# Fitting an antibody Fv to an XRE family regulator

The surface this binder covers is made of short helices and their connecting loops, where a proline and a tyrosine lie among glutamines and charged side chains. It belongs to an XRE family transcriptional regulator from Betaproteobacteria. All structures and binding effects described here come from computation, not measurement.

Target sequence: MKPHEKLPQPSPDEVRAARKAVGLPQTEASQVVSDAGAKGYRTWQRYEAPLGSADHRPIPNGVWELFLLRTDQHPTHLMVNRKAVPTAKSTASLRTVGR

Starting Fv: VH: EVQLVQSGPELKKPGASVKVSCKASGYTFTDFGMNWVRQAPGQGLEWMGWIKTKTGEPTYADDFKGRFVFSLDTSVSTAYLQISSLKAEDTAVYYCERGWGSINWGQGTLVTVSS VL: DIQVTQSPSSLSASVGDRVTITCITSTDVEKVLNWYQQKPGKVPKLLISGSDDLMPGVPSRFSGSGSGTDFTLTISSLQPEDVATYYCLQLYDDVATFGQGTKVEIK

Backbone model:
Amino acid sequence: MKPHEKLPQPSPDEVRAARKAVGLPQTEASQVVSDAGAKGYRTWQRYEAPLGSADHRPIPNGVWELFLLRTDQHPTHLMVNRKAVPTAKSTASLRTVGR
Amino acid sequence: EVQLVQSGPELKKPGASVKVSCKASGYTFTDFGMNWVRQAPGQGLEWMGWIKTKTGEPTYADDFKGRFVFSLDTSVSTAYLQISSLKAEDTAVYYCERGWGSINWGQGTLVTVSS
Amino acid sequence: DIQVTQSPSSLSASVGDRVTITCITSTDVEKVLNWYQQKPGKVPKLLISGSDDLMPGVPSRFSGSGSGTDFTLTISSLQPEDVATYYCLQLYDDVATFGQGTKVEIK
Repeated sequence: MKPHEKLPQPSPDEVRAARKAVGLPQTEASQVVSDAGAKGYRTWQRYEAPLGSADHRPIPNGVWELFLLRTDQHPTHLMVNRKAVPTAKSTASLRTVGR
Repeated sequence: EVQLVQSGPELKKPGASVKVSCKASGYTFTDFGMNWVRQAPGQGLEWMGWIKTKTGEPTYADDFKGRFVFSLDTSVSTAYLQISSLKAEDTAVYYCERGWGSINWGQGTLVTVSS
Repeated sequence: DIQVTQSPSSLSASVGDRVTITCITSTDVEKVLNWYQQKPGKVPKLLISGSDDLMPGVPSRFSGSGSGTDFTLTISSLQPEDVATYYCLQLYDDVATFGQGTKVEIK
């Protein structure tokens, strides 16, 4: 089985757009992927800071992918509760085909 | 849909205790902390503190260290605010709010403390 | 705790007027400051996150600016439905602080 392909590194504008698509302020967006309070919020602001600014920090690929999965925005995969998987249905139907 | 549903209004006498509940639905409860905000009648918003839903660790603003206790029951996705030794000046609407500066507020719980 | 001074405490303006509300923090909070609107009898509504990031569905007449210690909410052309109390909230440390609020009324 081929490993899951890594997503491309998003730009700050793409990070912001993904957050806005689910209507989250930066504070809640940070809590999707971190349980740090104010520090998480400050880190998330740096993910959205313009390229070239001293404040910019690229979002780690794992953090980005987790954010997309938890907000149902991942282009090829979705999260399901292991207990909610139907035993009477093929597990192949768990995979989201595209968006 | 994210919802925070708070318990109903309370009428209490001075010296009593009250426990306000905030039941969350529409998301994974432990993904976001829970804030508590107070608003006395005709007054502004006061941030009381927050509780980390993964750990149960509370943080209180200075004015709310003492008689105010945050707690959780993660099995029912519910946060609680307990106020002991109620005083007349505790009369207020108490809000729960998901996360830090979020869009998701509970409807508020009026606690009235009156002789 | 970080102190937040919001001004003015109240204002009255005509429909179409430009309205400016300010918040000043006691220490540098970068851009970690939100603005809320609370209409009478309603729960607060987040208008602007992170100093200048307008929330979806908020009219474009609302804008925010500032970084560090000085922050501004601007309503470019006041409308009757903007009658409310406005609050800033700093979120820089694990203890957040609201400004005292600004009650906005129509003359």

Binder residues carry H: or L: for the heavy or light chain, and target residues have no prefix. Numbering is sequential along each chain. Each trial alters the reference, meaning the best design so far.

## 1. H:D31L

H:D31, in CDR-H1, forms a salt bridge with R70. With leucine here, the complex is predicted to be tighter than the starting one, and the change joins the reference. Leucine rests against R70, while H:K52 gains a hydrogen bond to the D35 backbone. Arginine's hydrocarbon stem may make it a good partner for a nonpolar residue.

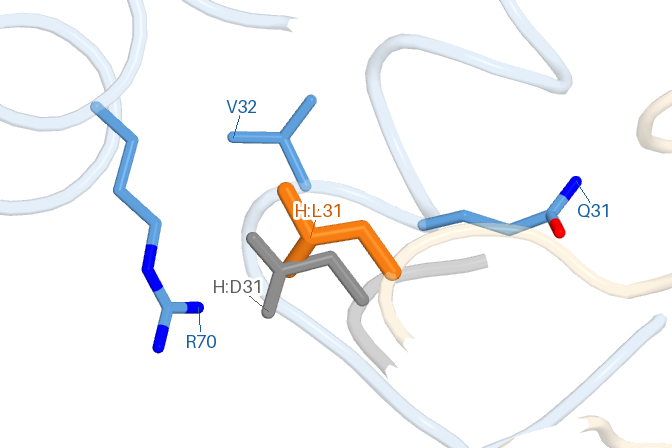
H:D31L beside Q31, V32 and R70, with the old side chain gray, the new one orange and target residues blue. Here and below, any dashes link polar atoms that lie close in one sampled model; the description keeps to bonds found in a majority of the models.

## 2. H:L31S

Serine replaces the leucine lying against R70. In predicted binding, this is a large step backward from the reference. The variant cannot be placed reliably on the target, but serine is plausibly too short and polar to supply leucine's packing.

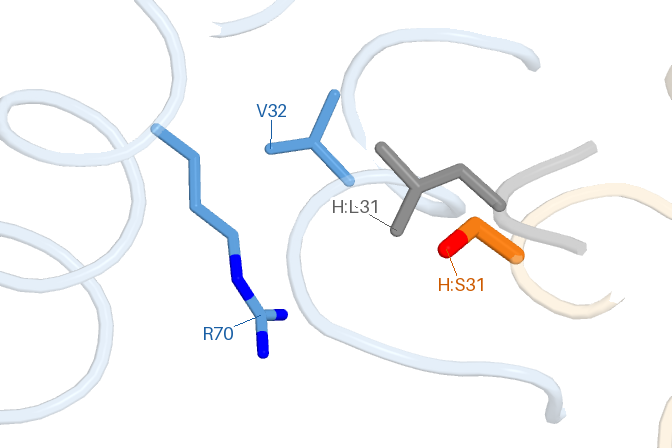
H:L31S with V32 and R70.

## 3. L:L54V

L:L54, in CDR-L2, only grazes K20. With valine, the modelled grip neither tightens nor loosens appreciably, so the reference stands. Valine grazes K20 too, suggesting that this side chain contributes little.

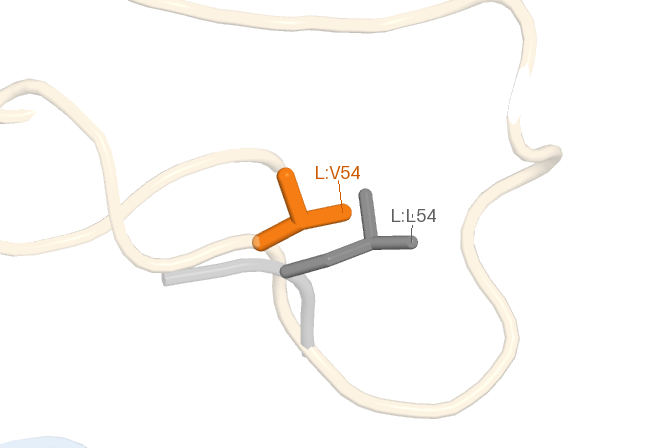
L:L54V, with no target residue near enough to draw.

## 4. L:D53R

L:D53, also in CDR-L2, makes salt bridges with R19 and K20. Following the change to arginine, computed binding is sharply reduced. No dependable arrangement of the complex emerges. Reversing the charge probably turns attraction to this basic patch into repulsion.

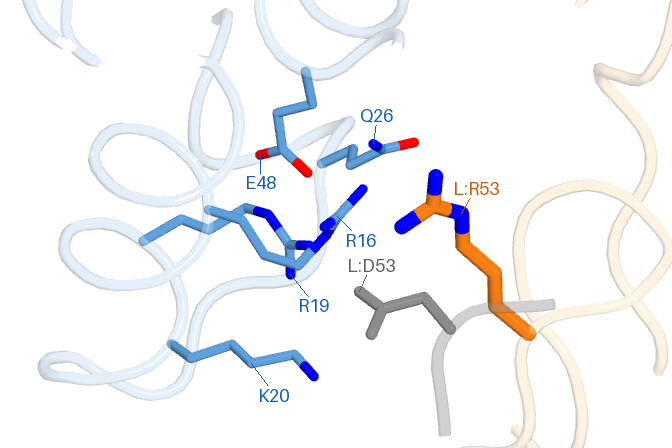
L:D53R among R16, R19, K20, Q26 and E48.

## 5. H:L31E

Glutamate puts a negative charge back where H:L31 meets R70. The variant's predicted affinity sinks below that of the reference, and its contacts are uncertain. Together with the original aspartate, it suggests that pairing charges is worth less here than nonpolar packing.

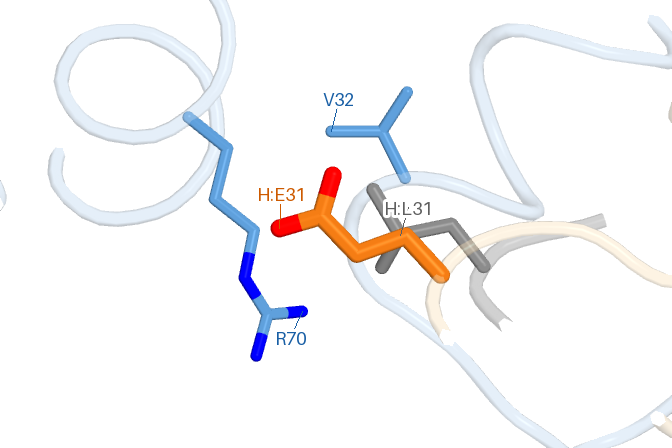
H:L31E near V32 and R70.

## 6. L:G50H

L:G50, in CDR-L2, lightly brushes Q26, Y41 and Q45. Once histidine takes its place, the binder is expected to hold the target more loosely.

The ring lies against Q26 and Q45 and hydrogen-bonds to Q45. Elsewhere, H:F32 reaches L24, L:L91 reaches T27, and L:D93 pairs with R42. However, the L:E30 salt bridge to R46 disappears, as do the hydrogen bonds from H:S102 to E28 and from the L:K31 backbone to Q45. The added bulk seems to shift the interface, costing more than the new contacts repay.

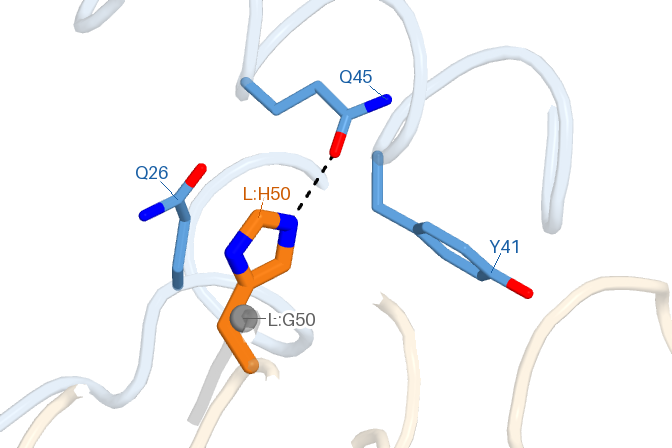
L:G50H with Q26, Y41 and Q45.

## 7. H:L31P

Proline takes over from H:L31, the packing partner of R70. The modelled complex is likely far looser than with the reference, and its geometry is unreliable. Proline lacks leucine's reach and restricts the backbone, which may also distort CDR-H1.

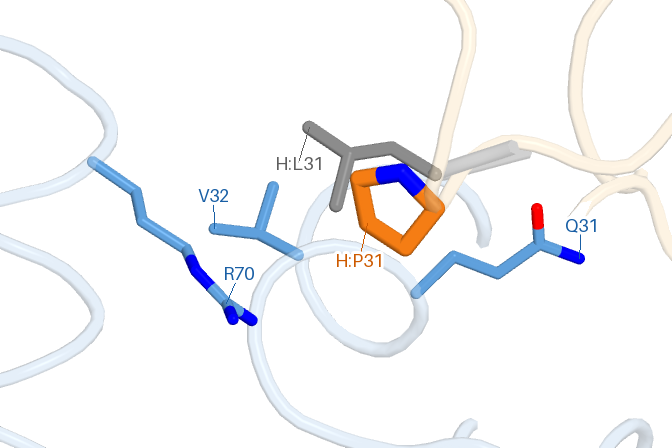
H:L31P beside Q31, V32 and R70.

## 8. H:T28D

H:T28, in CDR-H1, makes glancing contact with G98 near the target's C-terminus. For predicted binding, aspartate is neither a clear gain nor a loss, and threonine stays. Aspartate finds no lasting partner, consistent with a peripheral position.

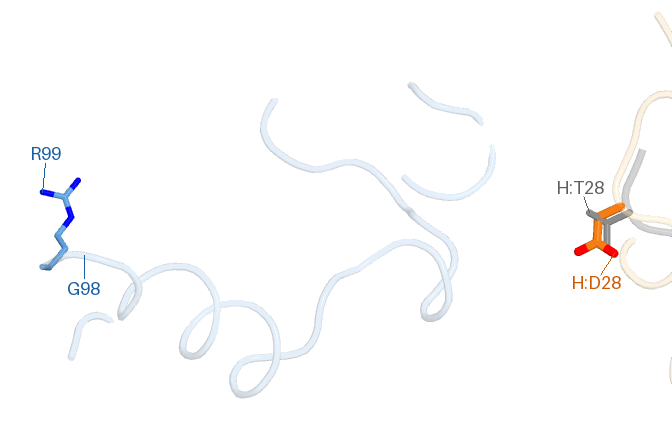
H:T28D near the target's G98 and R99.

## 9. H:S102L

H:S102, in CDR-H3, sits against E28 and hydrogen-bonds to it. The leucine variant's computed grip loosens greatly, with no trustworthy structure to inspect. Leucine removes the hydroxyl and probably crowds a carboxylate that prefers polar neighbors.

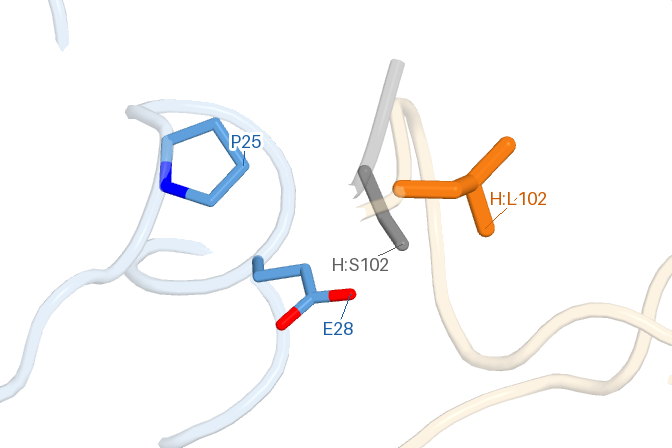
H:S102L with P25 and E28.

## 10. L:V32A

L:V32, in CDR-L1, leans on Y41. Following the change to alanine, predicted binding is enhanced, and this variant becomes the reference. Alanine still touches Y41, so the contacts alone do not explain the gain. A smaller side chain may let the ring settle more comfortably.

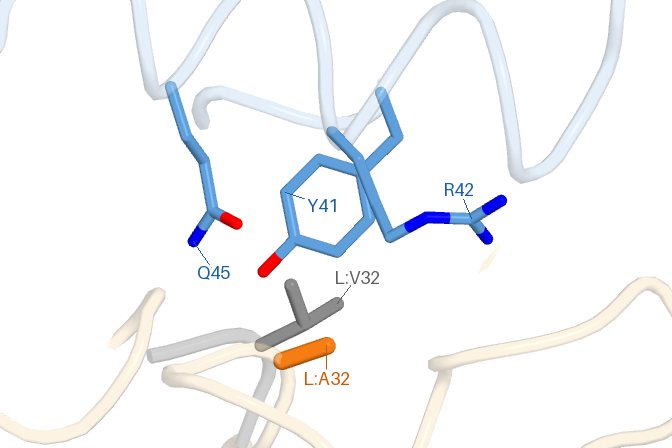
L:V32A beside Y41, R42 and Q45.

## 11. L:G50R

Arginine replaces the glycine that skims Q26, Y41 and Q45. Computed affinity falls far below that of the reference. Arginine presses against Q26 and Q45, but, as with histidine, L:E30 loses R46 and L:K31 loses Q45. There appears to be too little room for a large side chain.

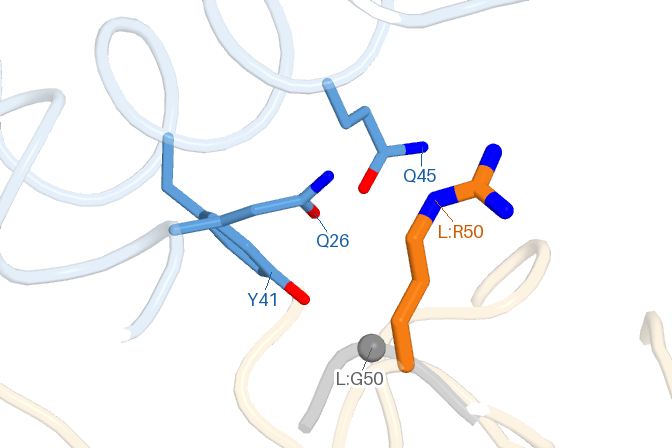
L:G50R with Q26, Y41 and Q45.

## 12. L:Y92N

L:Y92, in CDR-L3, lies against R42 and forms a backbone hydrogen bond to it. With asparagine in place, the binder is predicted to bind more loosely. Asparagine hydrogen-bonds to R42 but the packing is gone, which suggests that the ring's broad surface matters.

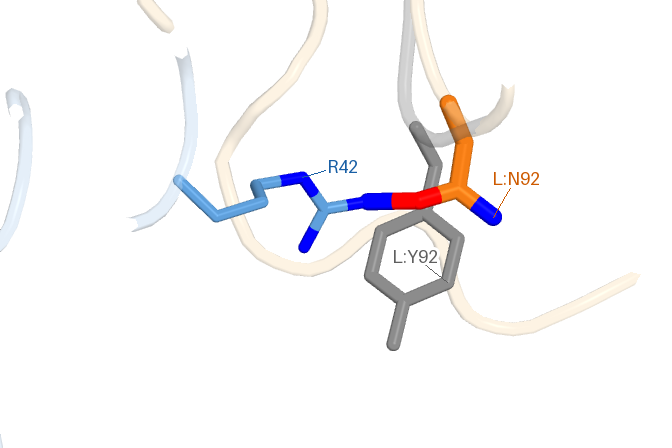
L:Y92N next to R42.

## 13. L:M55F

L:M55, in CDR-L2, rests on P25. With phenylalanine, the modelled complex is about as tight as the reference, which keeps methionine. The ring touches G23 as well as P25, and L:P56 meets K20. Either nonpolar side chain seems adequate, and extra contacts need not bring extra benefit.

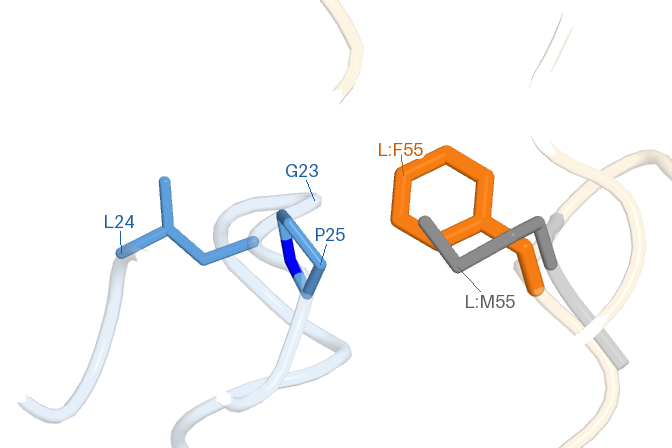
L:M55F beside G23, L24 and P25.

## 14. H:G33S

H:G33, in CDR-H1, hydrogen-bonds to Q31 through its backbone. In predicted binding, serine is an improvement over the reference and is carried forward. It keeps the backbone bond and adds a side-chain bond to Q31. The hydroxyl probably helps because it reaches a partner already held in place.

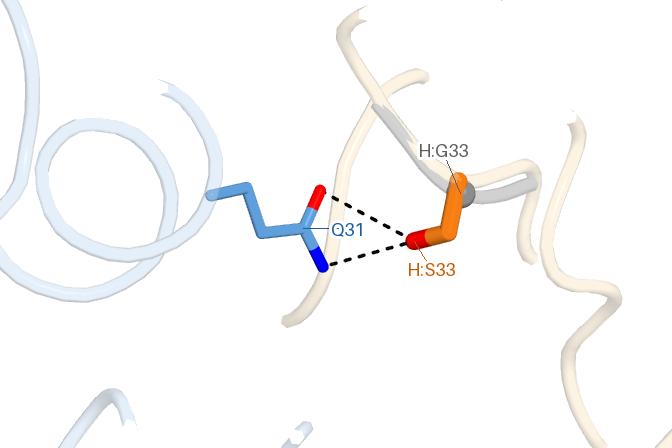
H:G33S next to Q31.

## 15. L:Y92F

Phenylalanine removes only the hydroxyl from the tyrosine lying against R42. The expected grip is essentially unchanged, and tyrosine stays. Both the packing and the backbone hydrogen bond persist. Read alongside L:Y92N, this points to the ring as the useful part.

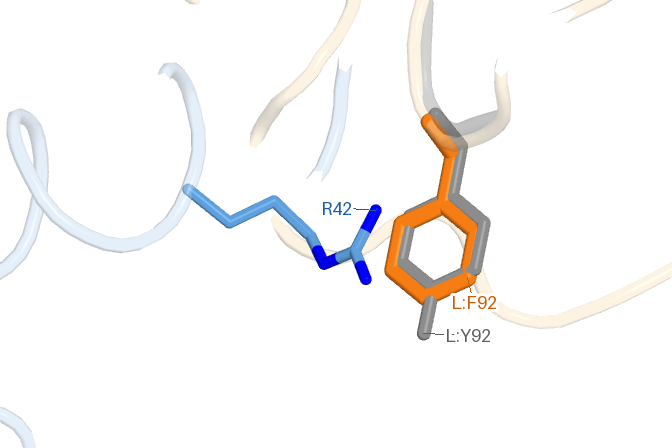
L:Y92F with R42.

## 16. H:K52H

H:K52, in CDR-H2, donates a hydrogen bond to the D35 backbone. After the change to histidine, computed binding is reduced. Histidine keeps that bond and nestles against D35, but H:W100 loses contact with Y41. The shorter, stiffer side chain may satisfy D35 at the expense of packing elsewhere.

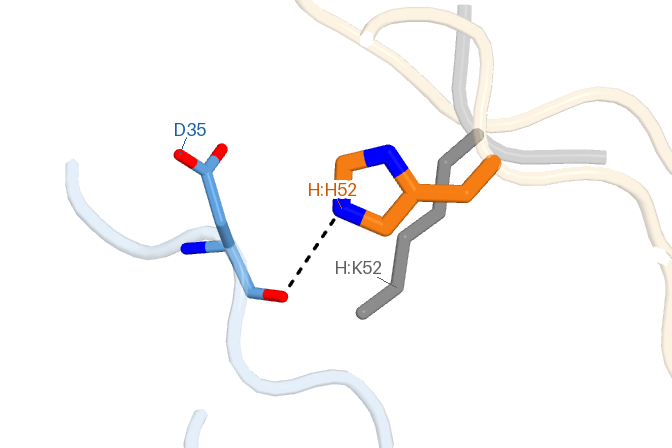
H:K52H beside D35.

## 17. L:D93S

L:D93, in CDR-L3, is only just within reach of A38 and R42. The serine variant's predicted affinity stays roughly level with the reference, so the change is not kept. Serine's contacts are equally faint, and the charge appears dispensable.

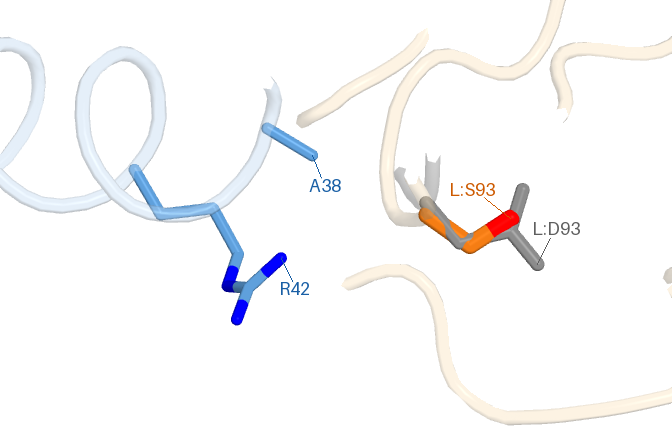
L:D93S near A38 and R42.

## The final design

The best design combines H:D31L, L:V32A and H:G33S. It is predicted to bind far better than the starting Fv, and its interface is modelled with confidence.

Final Fv: VH: EVQLVQSGPELKKPGASVKVSCKASGYTFTLFSMNWVRQAPGQGLEWMGWIKTKTGEPTYADDFKGRFVFSLDTSVSTAYLQISSLKAEDTAVYYCERGWGSINWGQGTLVTVSS VL: DIQVTQSPSSLSASVGDRVTITCITSTDVEKALNWYQQKPGKVPKLLISGSDDLMPGVPSRFSGSGSGTDFTLTISSLQPEDVATYYCLQLYDDVATFGQGTKVEIK

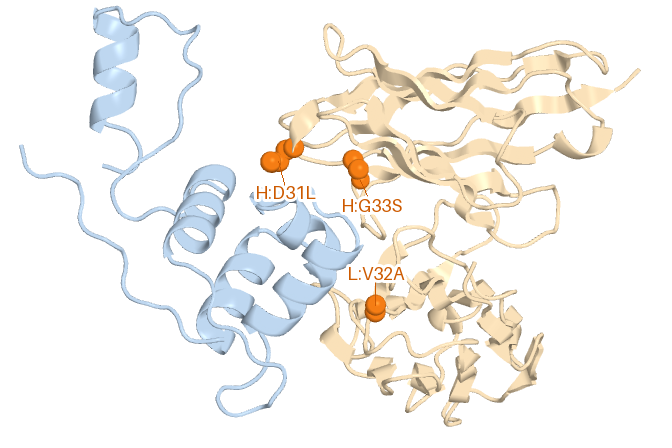
The final complex, with the target pale blue, the binder pale orange and side chains that differ from the start as orange spheres.

## What this target wants from a binder

The predictions favor leucine at H:31 against V32 and R70, small hydroxyl side chains at H:33 and H:102 for Q31 and E28, and an acid at L:53 facing R19 and K20. Around Y41 they favor small residues, with alanine at L:32 and glycine at L:50. They also prefer an aromatic ring at L:92 against R42, and lysine over histidine at H:52. Methionine and phenylalanine serve about equally at L:55, beside P25.

Other modelled contacts go untested, including H:F32 against E28, Q31 and V32, H:W100 against T27, A38 and Y41, and the salt bridges from H:R98 to E28 and H:K54 to D35.

The predictions argue against bulk at L:50 or H:102, a positive charge at L:53, loss of the ring at L:92, and serine, proline or an acid at H:31. The changes tried at H:28, L:54 and L:93, on the fringe of the interface, make little predicted difference.